Biochemist: Which surface does this nanobody cover on its target, a LytTr DNA-binding domain-containing protein from Bacillaceae?

The target sequence is: MPVPYEEVMFLEAHNRKTWVQSERGTGTHKFTLSEVEFHLPEEMFLRCHRSYIINVNYIVEIQPDSHSTFLLVMKDGTKIPVSQTYASQFRRILSF

The starting nanobody is: EVQLVESGGGLVQPGGSLRLSCAASGVTGRIAQMGWFRQAPGKGREFVATHLSLRSGGRTNYADSVKGRFTISRDNAGNSVYLQMNSLRAEDTAVYYCLFFVFPDNDPDGGEYYWGQGTQVTVSS

Computed backbone of the complex, before any changes:
């Protein structure tokens, strides 16, 4: 992936593709989220949903959600769900 | 158990300043986000400001209508959040509510929002 990690906002699994949303625009990745996750810096990226990996540096707000545990609002305004399966991993990035 | 109490509201002239405070009691967990919403008469609650506490640093977010005039901050030693409101306008008149997003120690998978009871801010000449 030629886009620097710092510019990636999130990755999404949709229509059997891995989409990469970055400051430069939308791209694709040939590997699945599970495969890509293994190689991403864990201090920068977090799996928050079976369909999403987010860059923690692009989170601006948390909101409640009736369909998931909560939503992450990204810098571009995109709202990304955090599912119950992944919610405990989210605590890793919170301040102590 | 968790209770949030706002203070610092009042009557002020246009162009004036107020500082709101919100203190939490009964918190047994991590406060990931603290924020302020407001509700003017006949309107729904609207977002004002938030402070999100991540290990990588704090993140603030503001409604466009208050940017440059309002500043959110938090007490690192306690469970309190503040809203410094400068250059107040008549349209800022509302009941202001604080809002905490907490991850309880006994339920690490779920976050919960807690609301305060509100404090009135009135901007009038």
């Amino acid at each position: 992936m030629p886009v620097p990690y710092e510019e990636v906002m999130f990755l999404e699994a949709h229509n059997r593709k891995t989409w990469v949303q970055s400051e430069r625009g939308t791209g694709t990745h040939k590997f699945t989220l599970s495969e890509v996750e293994f190689h991403l810096p864990e201090e920068m990226f977090l799996r928050c949903h079976r369909s999403y990996i987010i860059n923690v540096n692009y989170i601006v707000e948390i909101q409640p959600d009736s369909h998931s545990t909560f939503l992450l609002v990204m810098k571009d305004g995109t709202k990304i769900p955090v599912s119950q399966t992944y919610a405990s991993q989210f605590r890793r990035i919170l301040s102590f | 158990e968790v209770q949030l109490v706002e203070s610092g509201g009042g009557l002020v002239q246009p162009g004036g300043s107020l500082r709101l405070s919100c203190a939490a009691s009964g918190v047994t967990g991590r406060i990931a986000q603290m924020g302020w919403f407001r509700q003017a008469p006949g309107k729904g609650r609207e977002f004002v400001a938030t402070h999100l506490s991540l290990r990588s640093g704090g993140r603030t977010n503001y409604a466009d209508s208050v940017k440059g005039r309002f500043t959110i901050s938090r007490d690192n030693a306690g469970n309190s959040v503040y809203l410094q409101m400068n250059s107040l306008r008549a349209e800022d008149t509302a009941v202001y509510y604080c809002l905490f997003f907490v991850f309880p120690d006994n339920d690490p998978d779920g976050g919960e929002y807690y609301w305060g009871q509100g404090t009135q801010v009135t901007v009038s000449s």

Structural biologist: It covers the target strand around Ile62, nearby Phe70, and the end of a helix, Arg91 to Leu94, with the short tail beyond. Numbering is sequential along each chain, not by an antibody scheme. All the structures and binding outcomes here come from computation rather than experiment.

Biochemist: What do Asp109Met and Gly110Tyr do together in the binder's CDR3?

Structural biologist: They are predicted to impair binding. Neither original residue holds a steady contact, whereas the methionine meets target Gln84 and the tyrosine target Thr69. These added contacts don't explain the decline, and neither edit can be blamed alone.

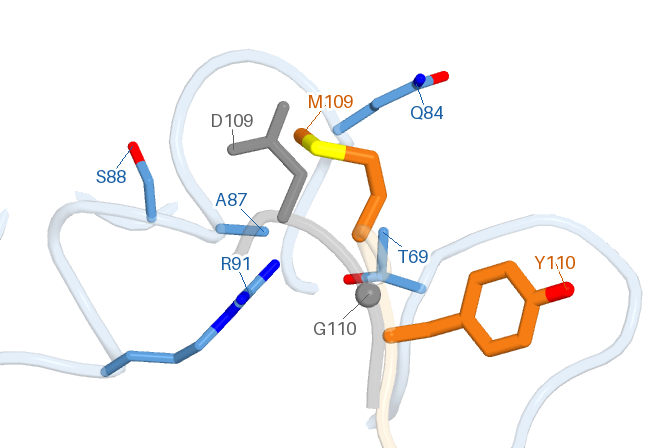
Asp109Met and Gly110Tyr, with old side chains gray, new ones orange, and target residues including Thr69 and Gln84 blue. The close-ups each come from a single predicted structure, whose polar contacts are dashed; a bond that most other predictions lack is treated as absent in the text.

Biochemist: And Phe101Asp, in the same loop?

Structural biologist: That variant is a far poorer predicted binder. The phenylalanine lies against target Ile62 and Phe70, a hydrophobic patch that probably suits a carboxylate badly. The variant can't be placed reliably on the target, so its contacts are uncertain.

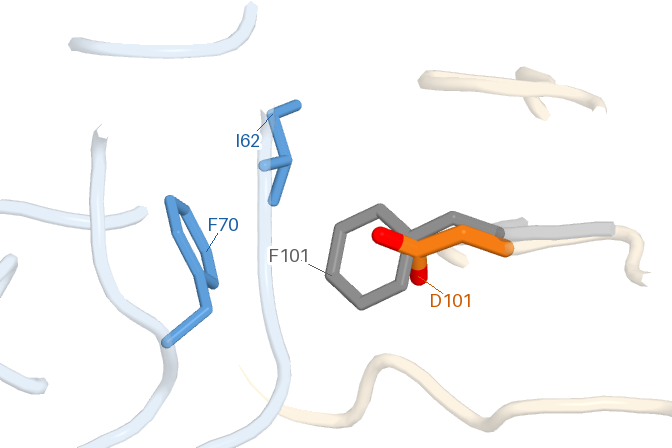
Phe101Asp, laid onto the earlier design's pose, beside target Ile62 and Phe70.

Biochemist: What about Asp109Ile alone?

Structural biologist: It is computed to be unfavorable. Unlike the aspartate, isoleucine settles against target Ala87, and the backbones of binder Pro104 and Asp107 gain hydrogen bonds to target Arg91. Those gains leave the result unexplained, though both variants with a hydrophobic residue at 109 fall behind.

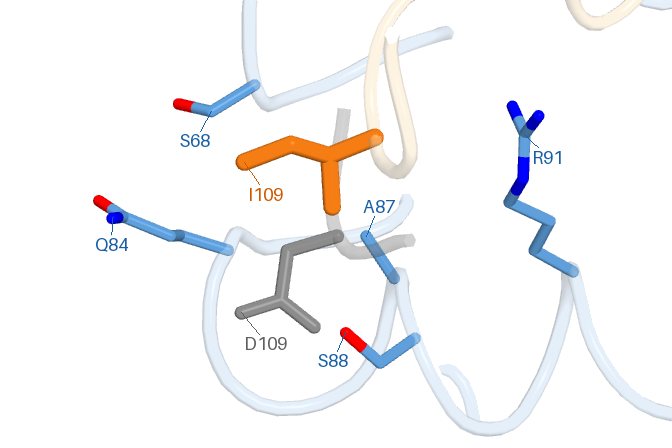
Asp109Ile near target Gln84, Ala87 and Arg91.

Biochemist: Next door, how does Pro108Ala fare?

Structural biologist: It is predicted to be neutral. Proline only grazes target Arg91, and alanine has no lasting contact, although the binder's Pro104 backbone gains a hydrogen bond to that arginine. The ring seems to contribute little. The starting design remains the running best.

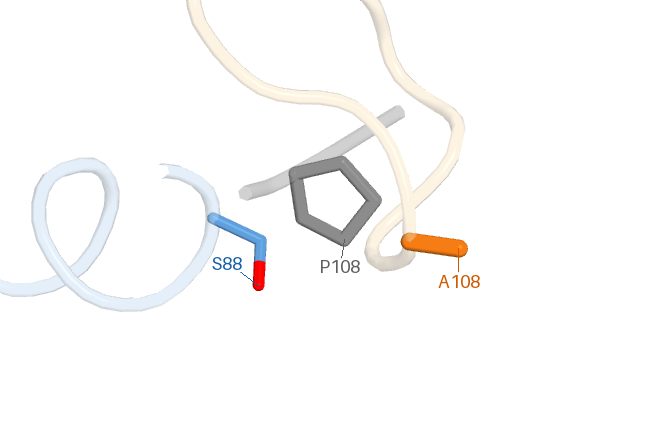
Pro108Ala near target Ser88, with the old binder laid onto the new pose.

Biochemist: In CDR2, what comes of Leu54Ile?

Structural biologist: Predicted binding is about unchanged, and the edit isn't kept. Leucine contacts target Ile93 and Leu94; isoleucine retains only the latter, and binder Arg55 loses its hydrogen bond to the target's Arg92 backbone. A similar hydrophobic side chain apparently serves well enough.

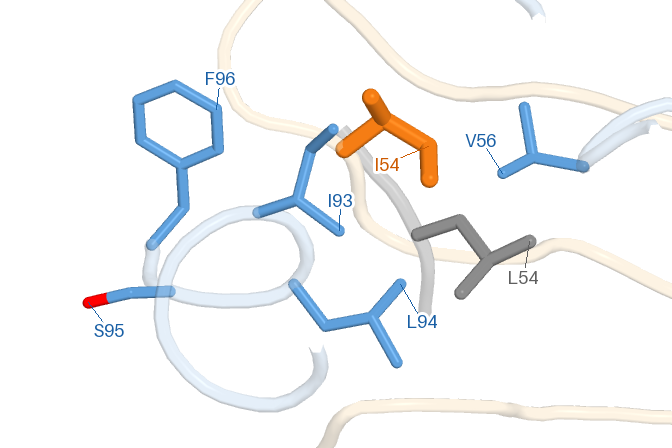
Leu54Ile beside target Val56, Ile93 and Leu94.

Biochemist: And Phe103Tyr in CDR3?

Structural biologist: This variant is expected to be a weaker binder. Phenylalanine nestles among target Phe70, Arg91 and Leu94, but tyrosine keeps only the arginine contact. Its hydroxyl may be hard to accommodate beside the two hydrophobic residues.

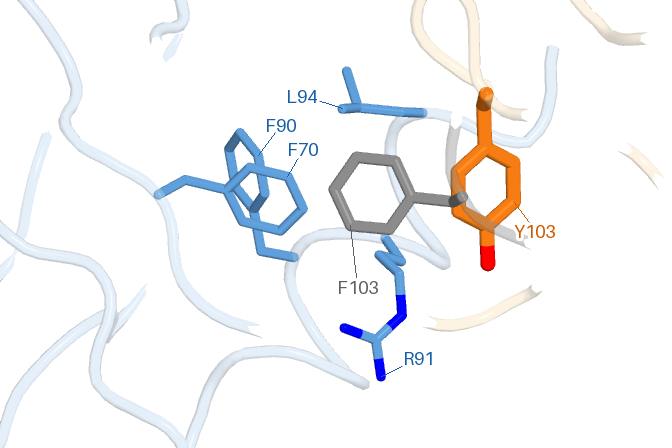
Phe103Tyr among target Phe70, Phe90, Arg91 and Leu94.

Biochemist: What does Gly111Ser do, further along CDR3?

Structural biologist: It is predicted to improve binding. Glycine hardly reaches target Phe70, while serine rests against it, plausibly filling a small gap. This variant becomes the running best.

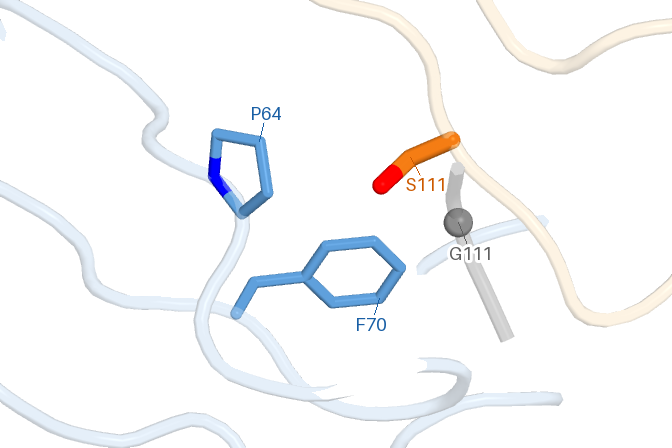
Gly111Ser beside target Pro64 and Phe70.

Biochemist: With that serine in place, what about Ser53Phe in CDR2?

Structural biologist: The edit is predicted to be deleterious. Either residue makes a backbone-to-backbone hydrogen bond with target Ser95, so the ring adds no contact. Binder Arg59 gains contact with target Asn57, but binder Leu54 leaves target Val56 and Leu94, and binder Gln33 loses a hydrogen bond to the target's Val60 backbone. The bulk may unsettle the loop.

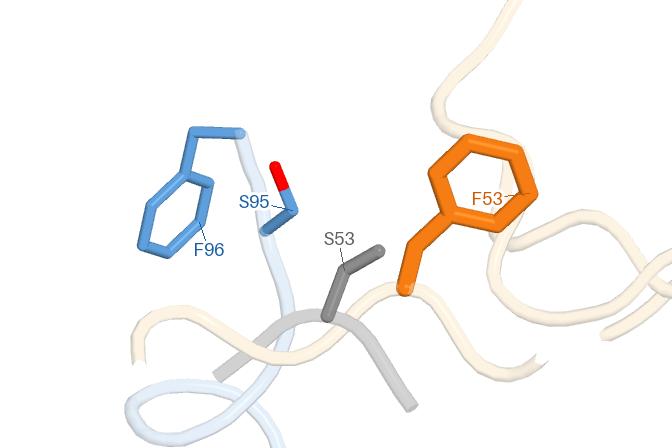
Ser53Phe beside target Ser95 and Phe96.

Biochemist: And Leu54Ser, its neighbor?

Structural biologist: That gives a poorer predicted binder. In the running best, leucine contacts target Val56, Ile93 and Leu94; serine merely brushes target Ile93 and Phe96. Binder Thr50 and Leu52 also lose their packing, and binder Ser53 its backbone hydrogen bond. Since isoleucine is tolerated, hydrophobic bulk here probably helps seat CDR2.

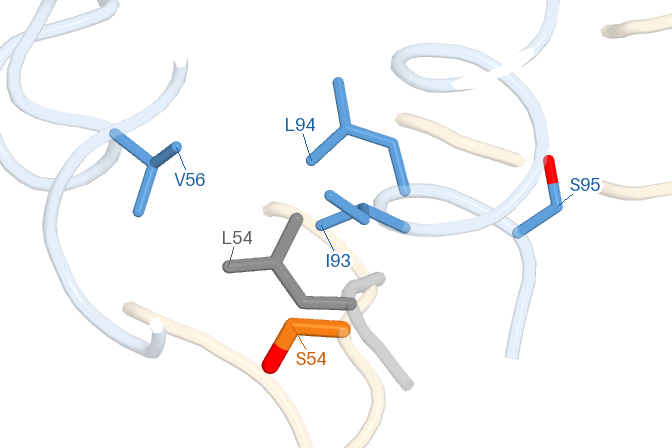
Leu54Ser facing target Val56, Ile93 and Leu94.

Biochemist: How does Tyr113Asn fare, near the end of CDR3?

Structural biologist: It is computed to be favorable and joins Gly111Ser in the running best. Tyrosine hydrogen-bonds to target Glu61 and lies against both it and target Pro64. Asparagine keeps just the proline contact, while binder Leu52 gains contact with target Leu94. A smaller residue might let the binder settle differently, but the local contacts don't explain the gain.

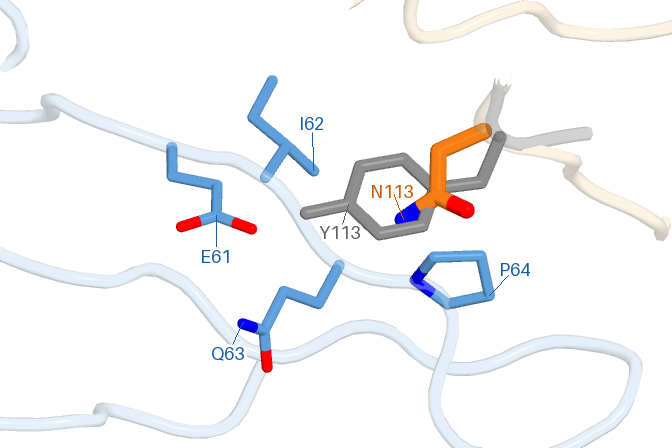
Tyr113Asn alongside target Glu61 through Pro64.

Biochemist: What about Ile31Phe in CDR1 together with Phe103Leu in CDR3?

Structural biologist: The pair is predicted to be beneficial, and both edits carry forward. At 31, a faint contact with target Ser95 gives way to no steady contact. At 103, leucine keeps target Leu94 but gives up Phe70 and Arg91.

Binder Gln33 and Asn113 gain hydrogen bonds to the target backbone at Ile59 and Ile62, respectively. Meanwhile, that glutamine loses its contacts with target Val60 and Glu61, and binder Arg30 its bond to the target's Leu94 backbone. The interface seems to readjust, and neither edit can take the credit alone.

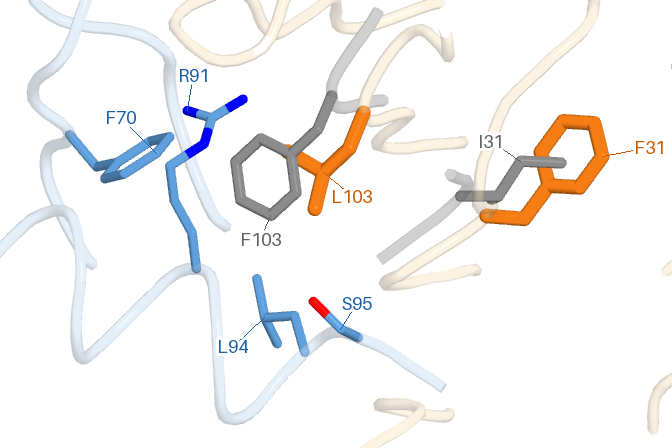
Ile31Phe and Phe103Leu with target Phe70, Arg91, Leu94 and Ser95.

Biochemist: What happens with Gln33Leu in CDR1?

Structural biologist: Binding is expected to stay much the same, so glutamine remains. Its hydrogen bonds to the target backbone at Ile59 and Ile62 give way to leucine packing against target Glu61 and Ile62. Binder Asn61 lets go of target Lys75, but new contacts from binder Phe37, Thr50 and Leu52 may compensate.

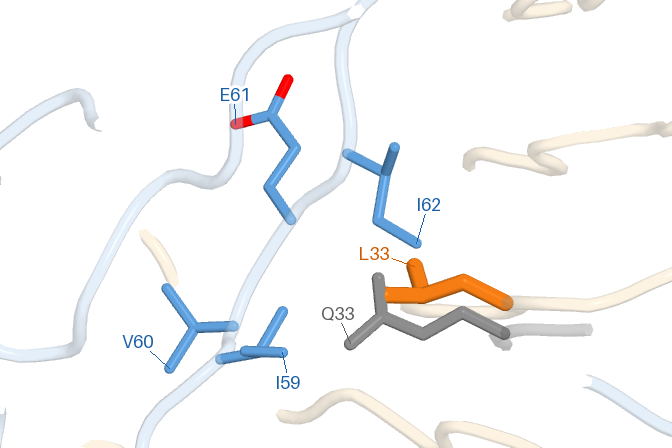
Gln33Leu alongside target Ile59 through Ile62.

Biochemist: And Thr50Pro in CDR2?

Structural biologist: It is predicted to impair binding. Both residues touch target Val60, but contacts shift elsewhere. Despite gains at target Glu61 and Ile59, binder Gln33 loses its hydrogen bond to target Ile59 and its packing against target Ile62, and binder Leu54 loses target Ile93. Proline's constrained backbone may distort this region.

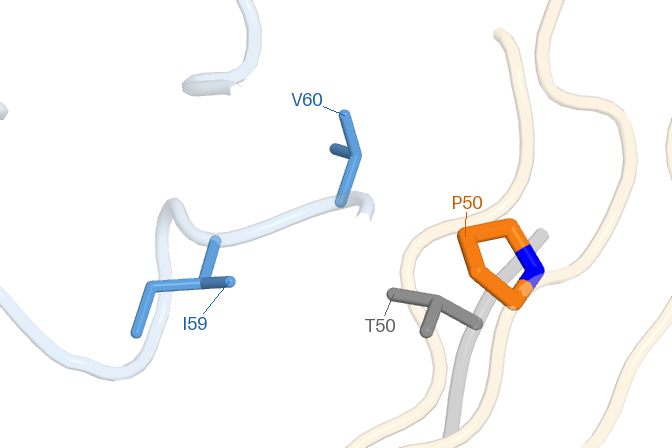
Thr50Pro beside target Ile59 and Val60.

Biochemist: Back in CDR3, what does Ser111Phe do?

Structural biologist: It is computed to be strongly unfavorable. In the running best, serine only skims target Pro64 and Phe70. Phenylalanine presses against both, plus target His67, Ser68 and Thr69. Distant contacts reshuffle, with binder Gln33 and Asn61 losing hydrogen bonds to target Ile59 and Lys75, respectively. I infer that fitting the ring displaces the binder.

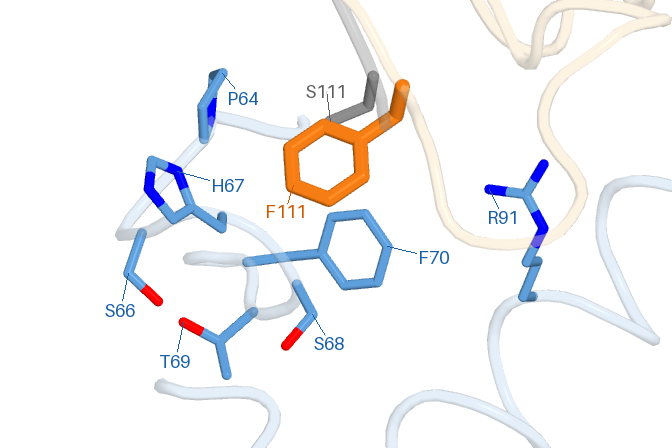
Ser111Phe among target Pro64, His67, Ser68, Thr69 and Phe70.

Biochemist: And Leu103Ile combined with Ser111Leu?

Structural biologist: That variant is expected to be a much weaker binder. At 103, packing against target Leu94 fades to glancing contact with it and Ser95. The new leucine at 111 lies against target Pro64 and Phe70, while the binder's Gly110 backbone loses its hydrogen bond to target Arg91. Crowding at 111 would fit the phenylalanine result, but either edit could contribute.

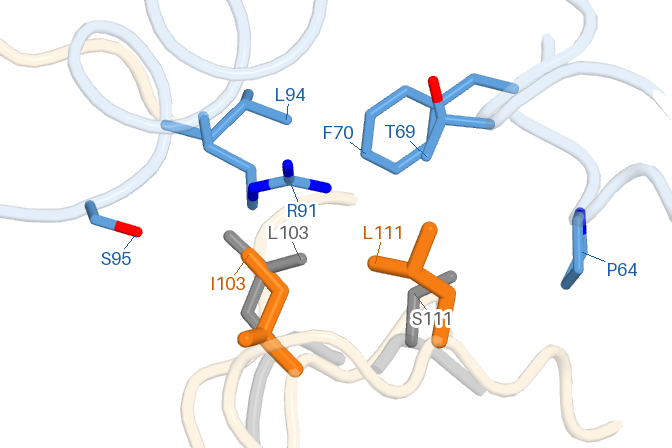
Leu103Ile and Ser111Leu with target Pro64, Phe70, Arg91 and Leu94.

Biochemist: How does Phe101Asp behave in the present running best?

Structural biologist: It is predicted to be severely deleterious here too. Phenylalanine spans target Ile62, Pro64 and Phe70. Aspartate reaches only the isoleucine, touching it and hydrogen-bonding to its backbone, while binder Ser111 gains packing against target Phe70. That apparently can't repay swapping a nonpolar ring for a charge.

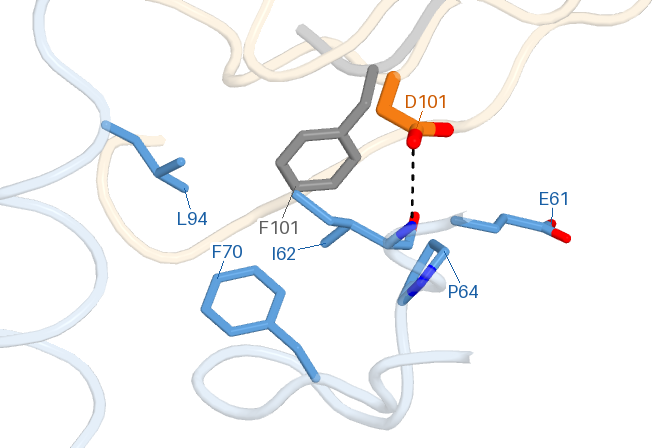
Phe101Asp facing target Ile62, Pro64 and Phe70.

Biochemist: What about Gln33Phe in CDR1?

Structural biologist: It makes a poorer predicted binder. The ring lies along target Val60, Glu61 and Ile62, without glutamine's hydrogen bonds to the backbone. Some contacts appear elsewhere, but binder Asn61 and Tyr62 both lose target Lys75. Leucine also lacks glutamine's hydrogen bonds and is tolerated, so the ring's size or shape is the likelier problem.

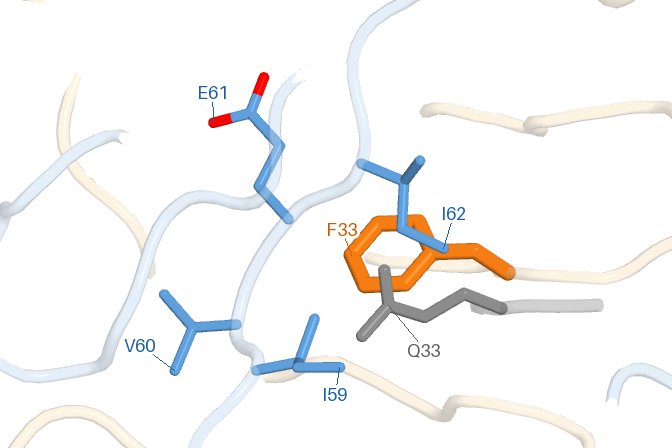
Gln33Phe alongside target Ile59 through Ile62.

Biochemist: Which design comes out best overall?

Structural biologist: The one carrying Ile31Phe, Phe103Leu, Gly111Ser and Tyr113Asn. It is a far better predicted binder than the start, with a confidently modelled interface.

Its sequence is: EVQLVESGGGLVQPGGSLRLSCAASGVTGRFAQMGWFRQAPGKGREFVATHLSLRSGGRTNYADSVKGRFTISRDNAGNSVYLQMNSLRAEDTAVYYCLFFVLPDNDPDGSENYWGQGTQVTVSS

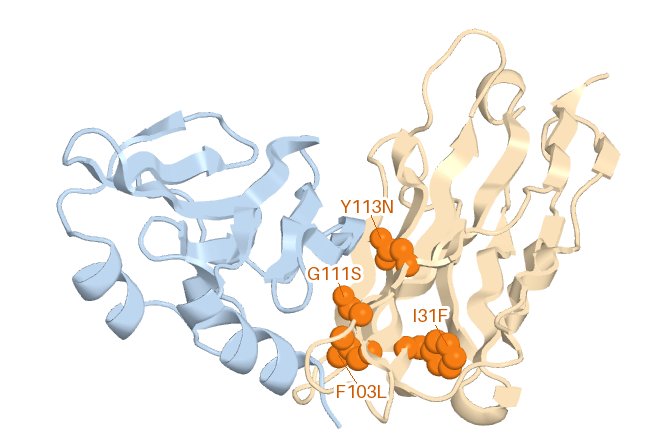
The whole final complex, with the target pale blue, the binder pale orange, and side chains that differ from the start as orange spheres.

Biochemist: So what does this target want from a binder?

Structural biologist: The predictions favor hydrophobic cover in two places: binder Phe101 over target Ile62, Pro64 and Phe70, and leucine or isoleucine at binder position 54 by the helix end. Binder Leu103 adds contact with target Leu94, though its predicted benefit is seen only alongside Ile31Phe.

Around these, they favor modest polar side chains on the binder: serine at 111, asparagine at 113 and glutamine at 33, where leucine does about as well. The model also has binder Arg55 bonding to the target helix backbone, the CDR3 backbone holding target Arg91, and framework Asn61, Tyr62 and Asp64 engaging target Lys75, though the value of these contacts isn't isolated.

In the binder, the predictions argue most strongly against aspartate at 101 and bulk at 111. They also disfavor serine at 54, tyrosine at 103, phenylalanine at 33 or 53, proline at 50 and, probably, hydrophobic residues at 109. They favor side chains that fit the existing interface over larger ones that simply touch more of the target.